Target metalloprotease: MRIHVHRTGGFAGVDRRAEVDTSGRPDADDWQDLAKQAVATGRTEPPVGVPDGFSYQITVDGRTVYCSDPRLTKEQRSLITKVMKEGA

Starting antibody Fv: VH: QVQLVQSGAEVKKPGASVKVSCKASGYTFTSSNMHWVRQAPGQGLEWMGRIIPGSGEAKYAPRLQDRVTMTRDTSTSTVYMELSSLRSEDTAVYYCARWGGNNSDYWGQGTTVTVSS VL: DVVMTQSPLSLPVTLGQPASISCKSSQSLLDPHEINLLNWFQQRPGQSPRRLIHEASLRVSGVPDRFSGSGSGTDFTLKISRVEAEDVGVYYCMQSIGAHLTFGQGTRLEIK

Predicted structure:
């Protein structure tokens, strides 16, 4: 499973991308469960403009969803944090 | 090729208003927020506020909230900052700044506003 | 508002030597994602400011690797591993966690 996160916005402006490939990882099942839950509640359309809070584009195996602060689900927040910390 | 070009220097009397323009080029105007930062002679940086070019929605520093208005014109890719009821302490260089977007920050050249009696 | 306090306010440094600038905030700058929303700016004499560091430790593209940021929560540091003549200027920290952005008062770096 390939997971991309693109973070934009923030009050001071940020453009950050990260990606992880979960194939062959010992924690691959945990990643897959988290990713499924995160995309299930994502929006199909990008936000308008550049808000003060962060906006996220999450792509999992070609499926793209959008979400933004402050209305991230627990799973969306956890997935974004893991990808930003562990991704390249 | 990203450029932020500001309007020229202004000399004003106390109690007047000033409107500074910032014309953006070389990028999609609505892809980044536009900030205004000022710097009085020999002093540090002061954030004045920001505008979201896509919606026109603005947020201001509390100290200036009653006197500052930020607007934009999407057809000319220009943002405006208007400061009313000018005082001598408003003498400063005024900068527009595009922060973020494609991993780059850009600042205008600055506009000197002098408030003197 | 979040108060940002820098020290020292004036920093004379010998060329080729390290420099260290402290920034302290009146409130934690950690956001809900455990990201420190702390920025460092440089203003060279007669120029517009430029951002060096965002998220406390991430260099903006094109910033030399002799600049590094560290710290978390309320205590942050900007380091220059070997000061060059072009590093003369004023350095500002800025928080972006609060409802309004605020800068530190600035640290003037000069060659002695």

The site includes the target's loop from Phe11 to Val14, the strand residues Arg7, Arg16, Phe54 and Tyr56, a second loop bearing Asp52, and a helical face from Arg77 to Lys85. Numbering is sequential along each chain and follows no antibody scheme. All structures and outcomes are computed predictions, with no experiment behind them.

## Candidate 1: heavy-chain W99L

Heavy-chain Trp99, in CDR-H3, rests against target Ala12. Replacing it with leucine is predicted to impair binding. No reliable pose emerges, but the smaller side chain probably covers the loop less well than the broad indole.

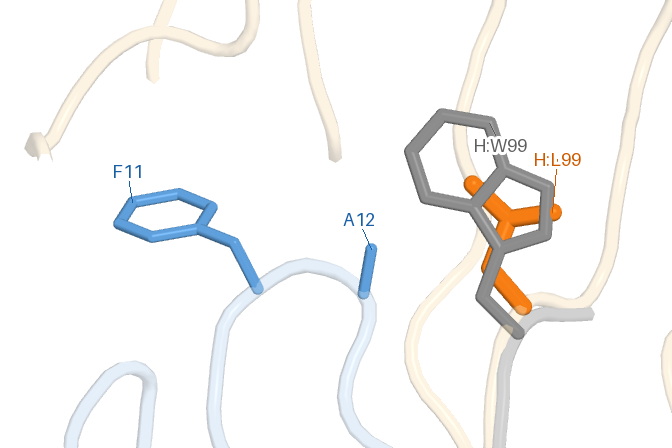
Heavy-chain W99L beside target Phe11 and Ala12, with the old side chain gray, the new one orange and the target blue. Only one of the repeated predictions is pictured each time, with dashes for its possible hydrogen bonds; some don't hold up in repeat predictions, and the text doesn't count them.

## Candidate 2: heavy-chain N103D/light-chain D31N

Heavy-chain Asn103 grazes target Asp15, and light-chain Asp31 grazes target Phe54. The pair of edits is predicted to destabilize the complex greatly, and the pose is uncertain. A new carboxylate near Asp15 may be repelled, or the light chain may miss its negative charge; the effects cannot be separated.

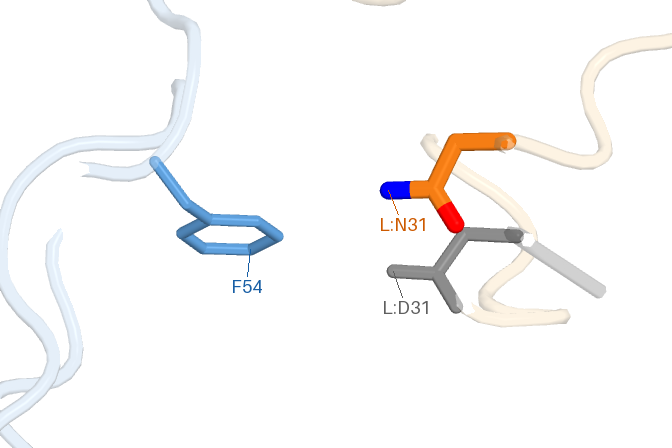
Light-chain D31N beside target Phe54.

## Candidate 3: heavy-chain R50Y/light-chain L37V

Heavy-chain Arg50 lies against target Phe11 and forms a salt bridge with Asp52, while light-chain Leu37 meets target Phe54. This candidate is far inferior by the score and cannot be placed reliably. Losing the charge pair, shortening the hydrophobic contact, or both could be responsible.

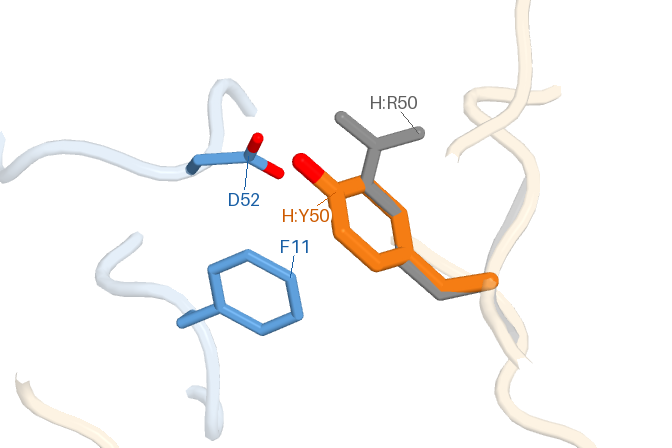
Heavy-chain R50Y laid onto the parent's pose, with target Phe11 and Asp52.

## Candidate 4: heavy-chain R50Y

Here the arginine touching target Phe11 and Asp52 is replaced alone. Predicted binding is again severely impaired, so this edit suffices without the valine. There is no dependable pose, but tyrosine cannot supply a positive charge to Asp52, which is the likely cost.

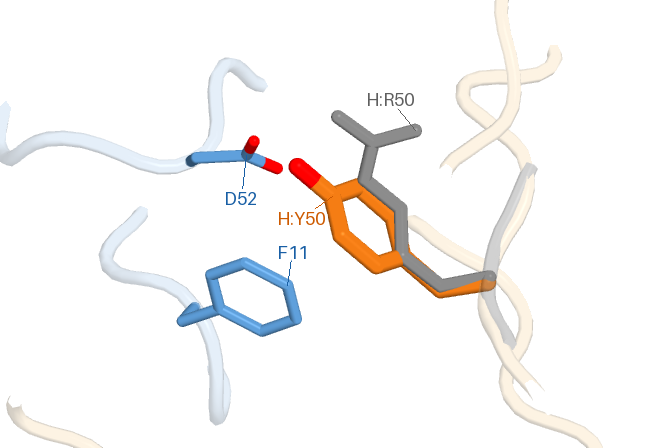
Heavy-chain R50Y overlaid on the parent's pose near target Phe11 and Asp52.

## Candidate 5: light-chain H33E

Light-chain His33, in CDR-L1, hydrogen-bonds to target Tyr56 and leans on Arg77. Glutamate is predicted to destabilize the complex strongly, leaving its contacts unresolved. Despite the nearby arginine, a carboxylate may be poorly suited to a spot that also borders target Asp69 and Leu72.

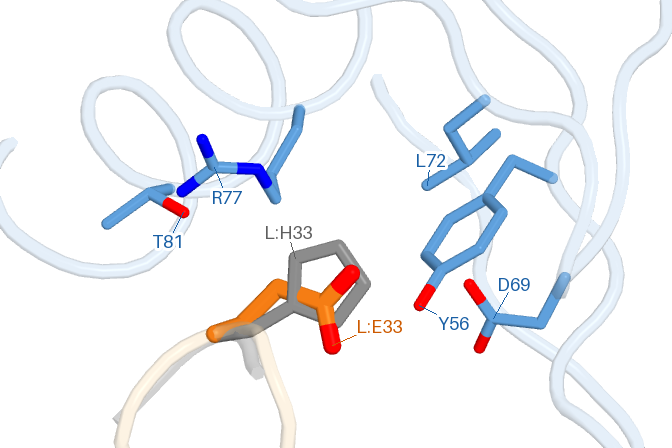
Light-chain H33E laid onto the parent's pose among target Tyr56, Asp69, Leu72, Arg77 and Thr81.

## Candidate 6: light-chain S96T/G98A

In CDR-L3, light-chain Ser96 sits against target Ala12, and light-chain Gly98 just reaches target Phe11. By the score, the candidate is inferior. Each edit adds a methyl group that could crowd the loop, though without a trustworthy pose or separate variants neither can be blamed.

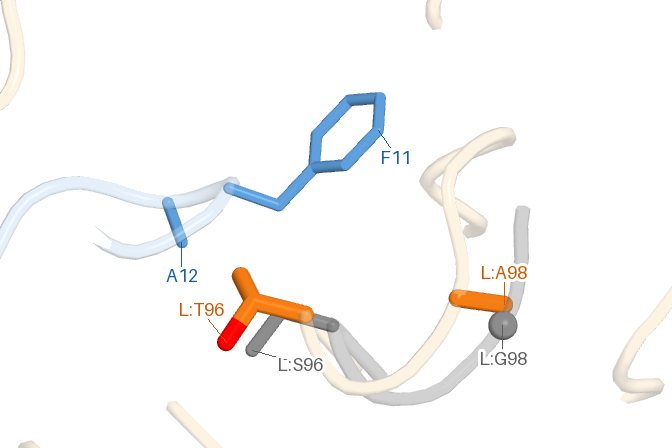
Light-chain S96T/G98A laid onto the parent's pose, with target Phe11 and Ala12.

## Candidate 7: heavy-chain N33T

Heavy-chain Asn33, in CDR-H1, contacts target Val50 and hydrogen-bonds to its backbone. Threonine is predicted to impair binding severely and yields no convincing pose. Its shorter, branched side chain probably cannot reproduce the amide's hydrogen-bond geometry.

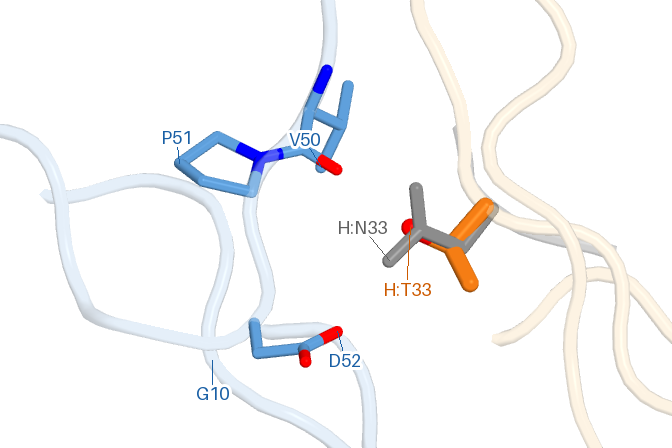
Heavy-chain N33T laid onto the parent's pose near target Gly10, Val50, Pro51 and Asp52.

## Candidate 8: light-chain N39I/L58F

Light-chain Asn39 has marginal contact with target Ala12, and light-chain Leu58, in CDR-L2, lies along target Arg16. Together the edits are predicted to destabilize the complex, so the starting design remains the parent. The pose is too uncertain to show whether the lost polar group or the added ring is at fault.

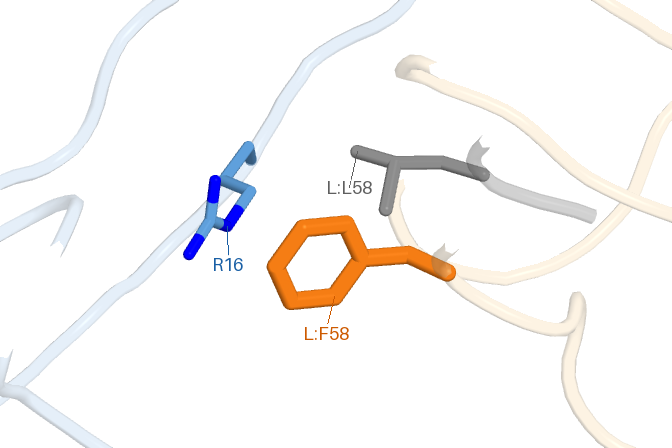
Light-chain L58F beside target Arg16.

## Candidate 9: heavy-chain K59Y/light-chain L58F

Heavy-chain Lys59, in CDR-H2, touches target Phe11 and pairs with Asp52; light-chain Leu58 contacts target Arg16. The combination is predicted to stabilize the complex greatly and becomes the parent.

Heavy-chain Tyr59 only brushes Asp52, while light-chain Phe58 lies against Arg16, where an aromatic face may suit the flat guanidinium group. The surroundings shift too. Heavy-chain Asn33 trades target Val50 for a hydrogen bond to Asp52, heavy-chain Ile52 meets target Pro51, and heavy-chain Trp47 leaves Phe11. Light-chain Arg51 gains a hydrogen bond to the backbone of target Gly13. The gain may reflect this resettling, and it casts suspicion on light-chain N39I in the previous candidate.

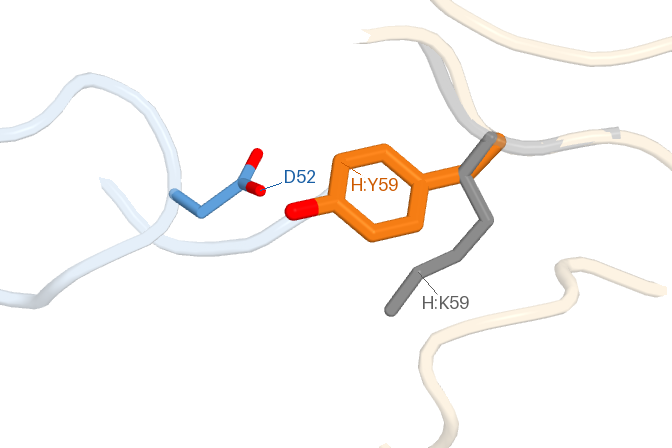
Heavy-chain K59Y near target Asp52, with the old binder laid onto the new pose.

## Candidate 10: heavy-chain Y59K

This reversion removes the tyrosine that skims target Asp52 and keeps light-chain Phe58. It is inferior to the parent by the score. Lysine recovers its salt bridge, and both it and heavy-chain Trp47 return to target Phe11, but light-chain Ser96 and Ala99 lose target Ala12 and Phe11, respectively. Tyrosine thus contributes in its own right, perhaps by letting CDR-L3 settle against the loop.

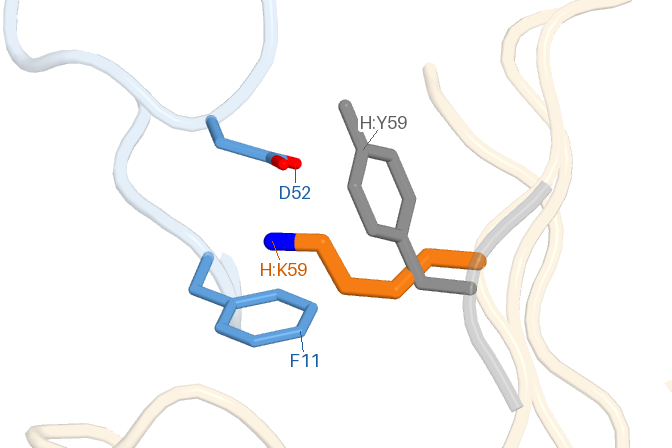
Heavy-chain Y59K with target Phe11 and Asp52.

## Candidate 11: light-chain M94L

Light-chain Met94, in CDR-L3, scarcely reaches target Ala12. Leucine is predicted to impair binding sharply, with no reliable pose. So slight a contact does not explain the result; branching may disturb the packing that supports the antibody's loops.

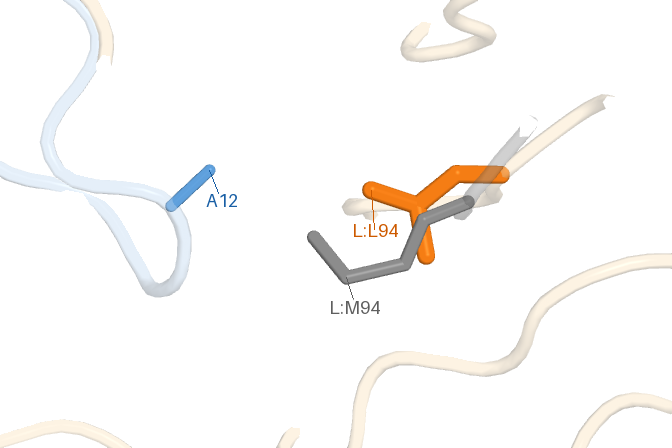
Light-chain M94L near target Ala12.

## Candidate 12: heavy-chain N33Y

In the parent, heavy-chain Asn33 hydrogen-bonds to target Asp52. A large destabilization is predicted with tyrosine, whose contacts remain undefined. Since both threonine and this bulky ring fare badly, the position appears to need asparagine's particular reach and polarity.

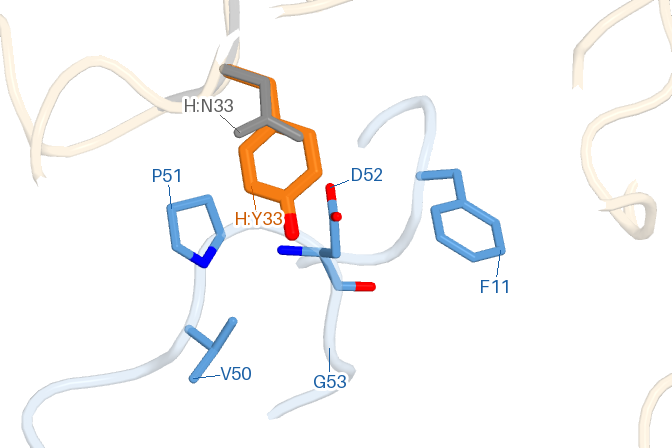
Heavy-chain N33Y laid onto the parent's pose, with target Phe11 and Val50 through Gly53.

## Candidate 13: light-chain G98Q

Light-chain Gly98 sits at the edge of target Phe11. Glutamine is predicted to improve binding and is carried forward in the new parent. It too only grazes Phe11, while heavy-chain His35 loses its hydrogen bond to that residue's backbone and heavy-chain Arg50 loses its packing there. The contacts do not account for the gain, though replacing glycine might stiffen CDR-L3.

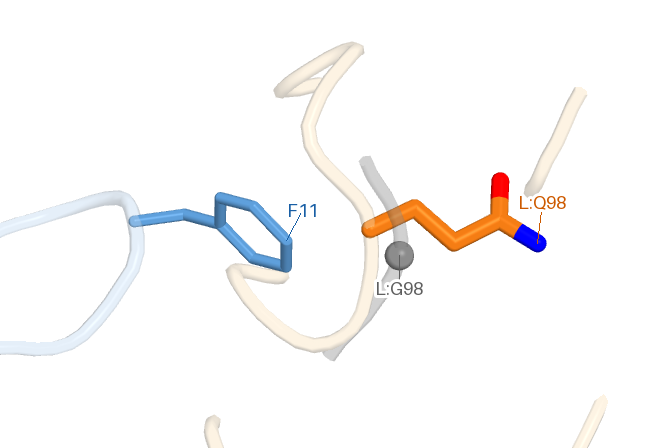
Light-chain G98Q beside target Phe11.

## Candidate 14: heavy-chain W99L/light-chain F58L

Heavy-chain Trp99 covers target Ala12, and light-chain Phe58 covers target Arg16. With leucine at both positions, the candidate is far inferior by the score. Both contacts persist, although light-chain Glu55 loses target Val14. The drop exceeds that of heavy-chain W99L alone in the starting design, suggesting that both aromatic surfaces matter.

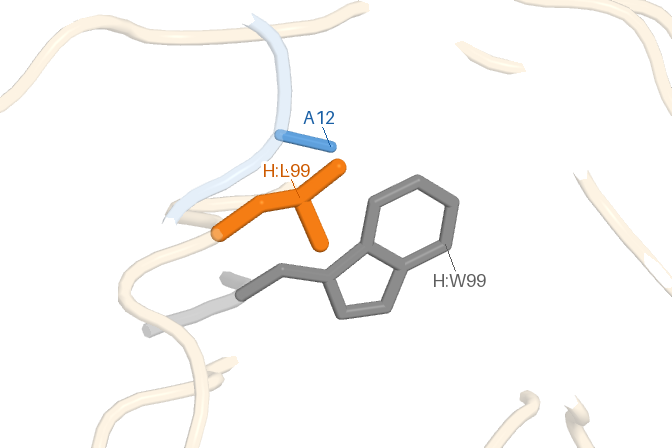
Heavy-chain W99L beside target Ala12.

## Candidate 15: light-chain F58E/A99W

Light-chain Phe58 and Ala99 rest on target Arg16 and Phe11, respectively. These edits are predicted to destabilize the complex. Both new side chains keep those partners, and the glutamate adds a salt bridge to Arg16, while light-chain Glu55 loses its packing there. Another acid may add little to an arginine already paired with Glu55, or the tryptophan may be too bulky.

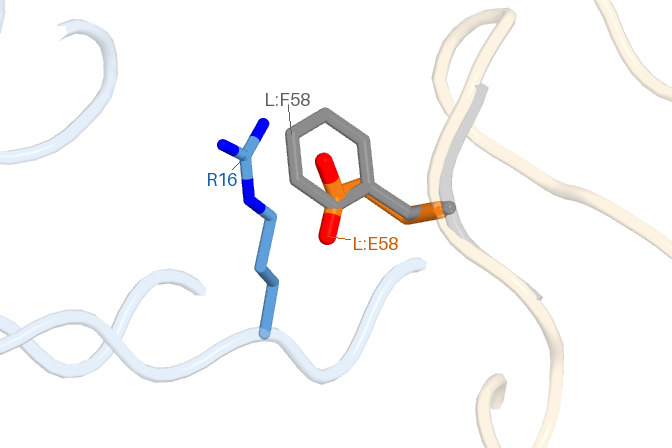
Light-chain F58E beside target Arg16.

## Candidate 16: light-chain H33V

Light-chain His33 now hydrogen-bonds to target Tyr56 and Thr81 and nestles against Arg77 and Ile80. Valine leaves predicted binding essentially unchanged, and the parent stays. It preserves the packing and bonds to Thr81 through its backbone. Light-chain Glu34 gains contact with Thr81 and a backbone hydrogen bond to target Lys85, while light-chain Glu55 loses packing against target Arg16. Unlike glutamate, a compact neutral residue seems able to stand in for histidine.

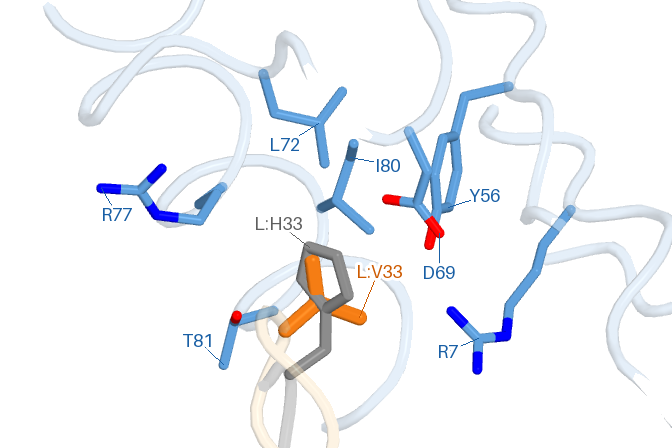
Light-chain H33V with target residues including Tyr56, Arg77, Ile80 and Thr81.

## Candidate 17: light-chain H54Y/Q98T

Light-chain His54, a framework residue, contacts target Arg16, and light-chain Gln98 skims target Phe11. The candidate is about level by the score, so neither edit is kept. Tyrosine touches target Val14 and Arg16 and hydrogen-bonds to the Asp15 backbone, while threonine stays peripheral. Heavy-chain His35 regains its bond to the Phe11 backbone, but light-chain Glu55 loses packing against Arg16. These changes may offset one another.

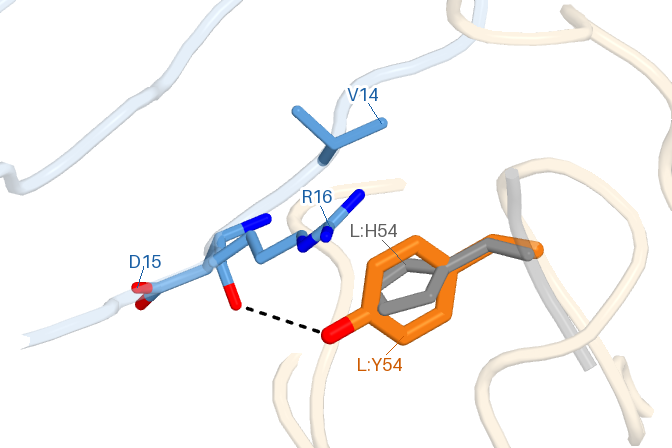
Light-chain H54Y with target Val14, Asp15 and Arg16.

## The preferred design and what the target favors

Candidate 13 ranks highest and is far superior to the start by the score. It carries heavy-chain K59Y and light-chain L58F/G98Q, and its interface is predicted with confidence.

Final sequence: VH: QVQLVQSGAEVKKPGASVKVSCKASGYTFTSSNMHWVRQAPGQGLEWMGRIIPGSGEAYYAPRLQDRVTMTRDTSTSTVYMELSSLRSEDTAVYYCARWGGNNSDYWGQGTTVTVSS VL: DVVMTQSPLSLPVTLGQPASISCKSSQSLLDPHEINLLNWFQQRPGQSPRRLIHEASFRVSGVPDRFSGSGSGTDFTLKISRVEAEDVGVYYCMQSIQAHLTFGQGTRLEIK

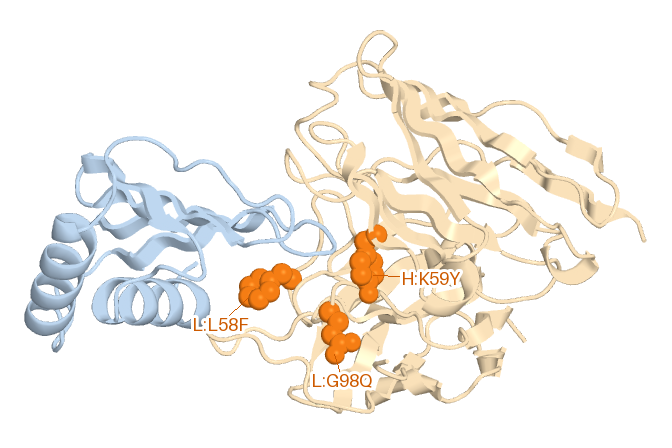
The final complex, with the target pale blue, the binder pale orange, and heavy-chain K59Y and light-chain L58F/G98Q as orange spheres.

The predictions favor nonpolar cover for target Phe11 and Ala12, supplied by heavy-chain Trp99 and light-chain Ala99 and Leu101, with light-chain Arg51 hydrogen-bonding to that loop's backbone. Target Asp52 is best served by the charge of heavy-chain Arg50 and the amide of heavy-chain Asn33. At heavy-chain position 59, tyrosine is preferred even though lysine offers a salt bridge.

The target's basic residues are met by light-chain acids: Asp31 pairs with target Arg7, Glu55 with target Arg7 and Arg16, and Glu34 with target Lys85. An aromatic ring at light-chain position 58 appears to suit Arg16. Light-chain Ile35 and Leu37 provide hydrophobic contact with target Met84 and Phe54, respectively, and light-chain position 33 accepts histidine or valine against the helix.

The predictions argue against glutamate at that position, replacing heavy-chain Asn33 or Arg50, shrinking heavy-chain Trp99, or exchanging light-chain Met94 for leucine. They also show that an added salt bridge or hydrogen bond need not improve the modelled complex, so each is best judged alongside what shifts elsewhere.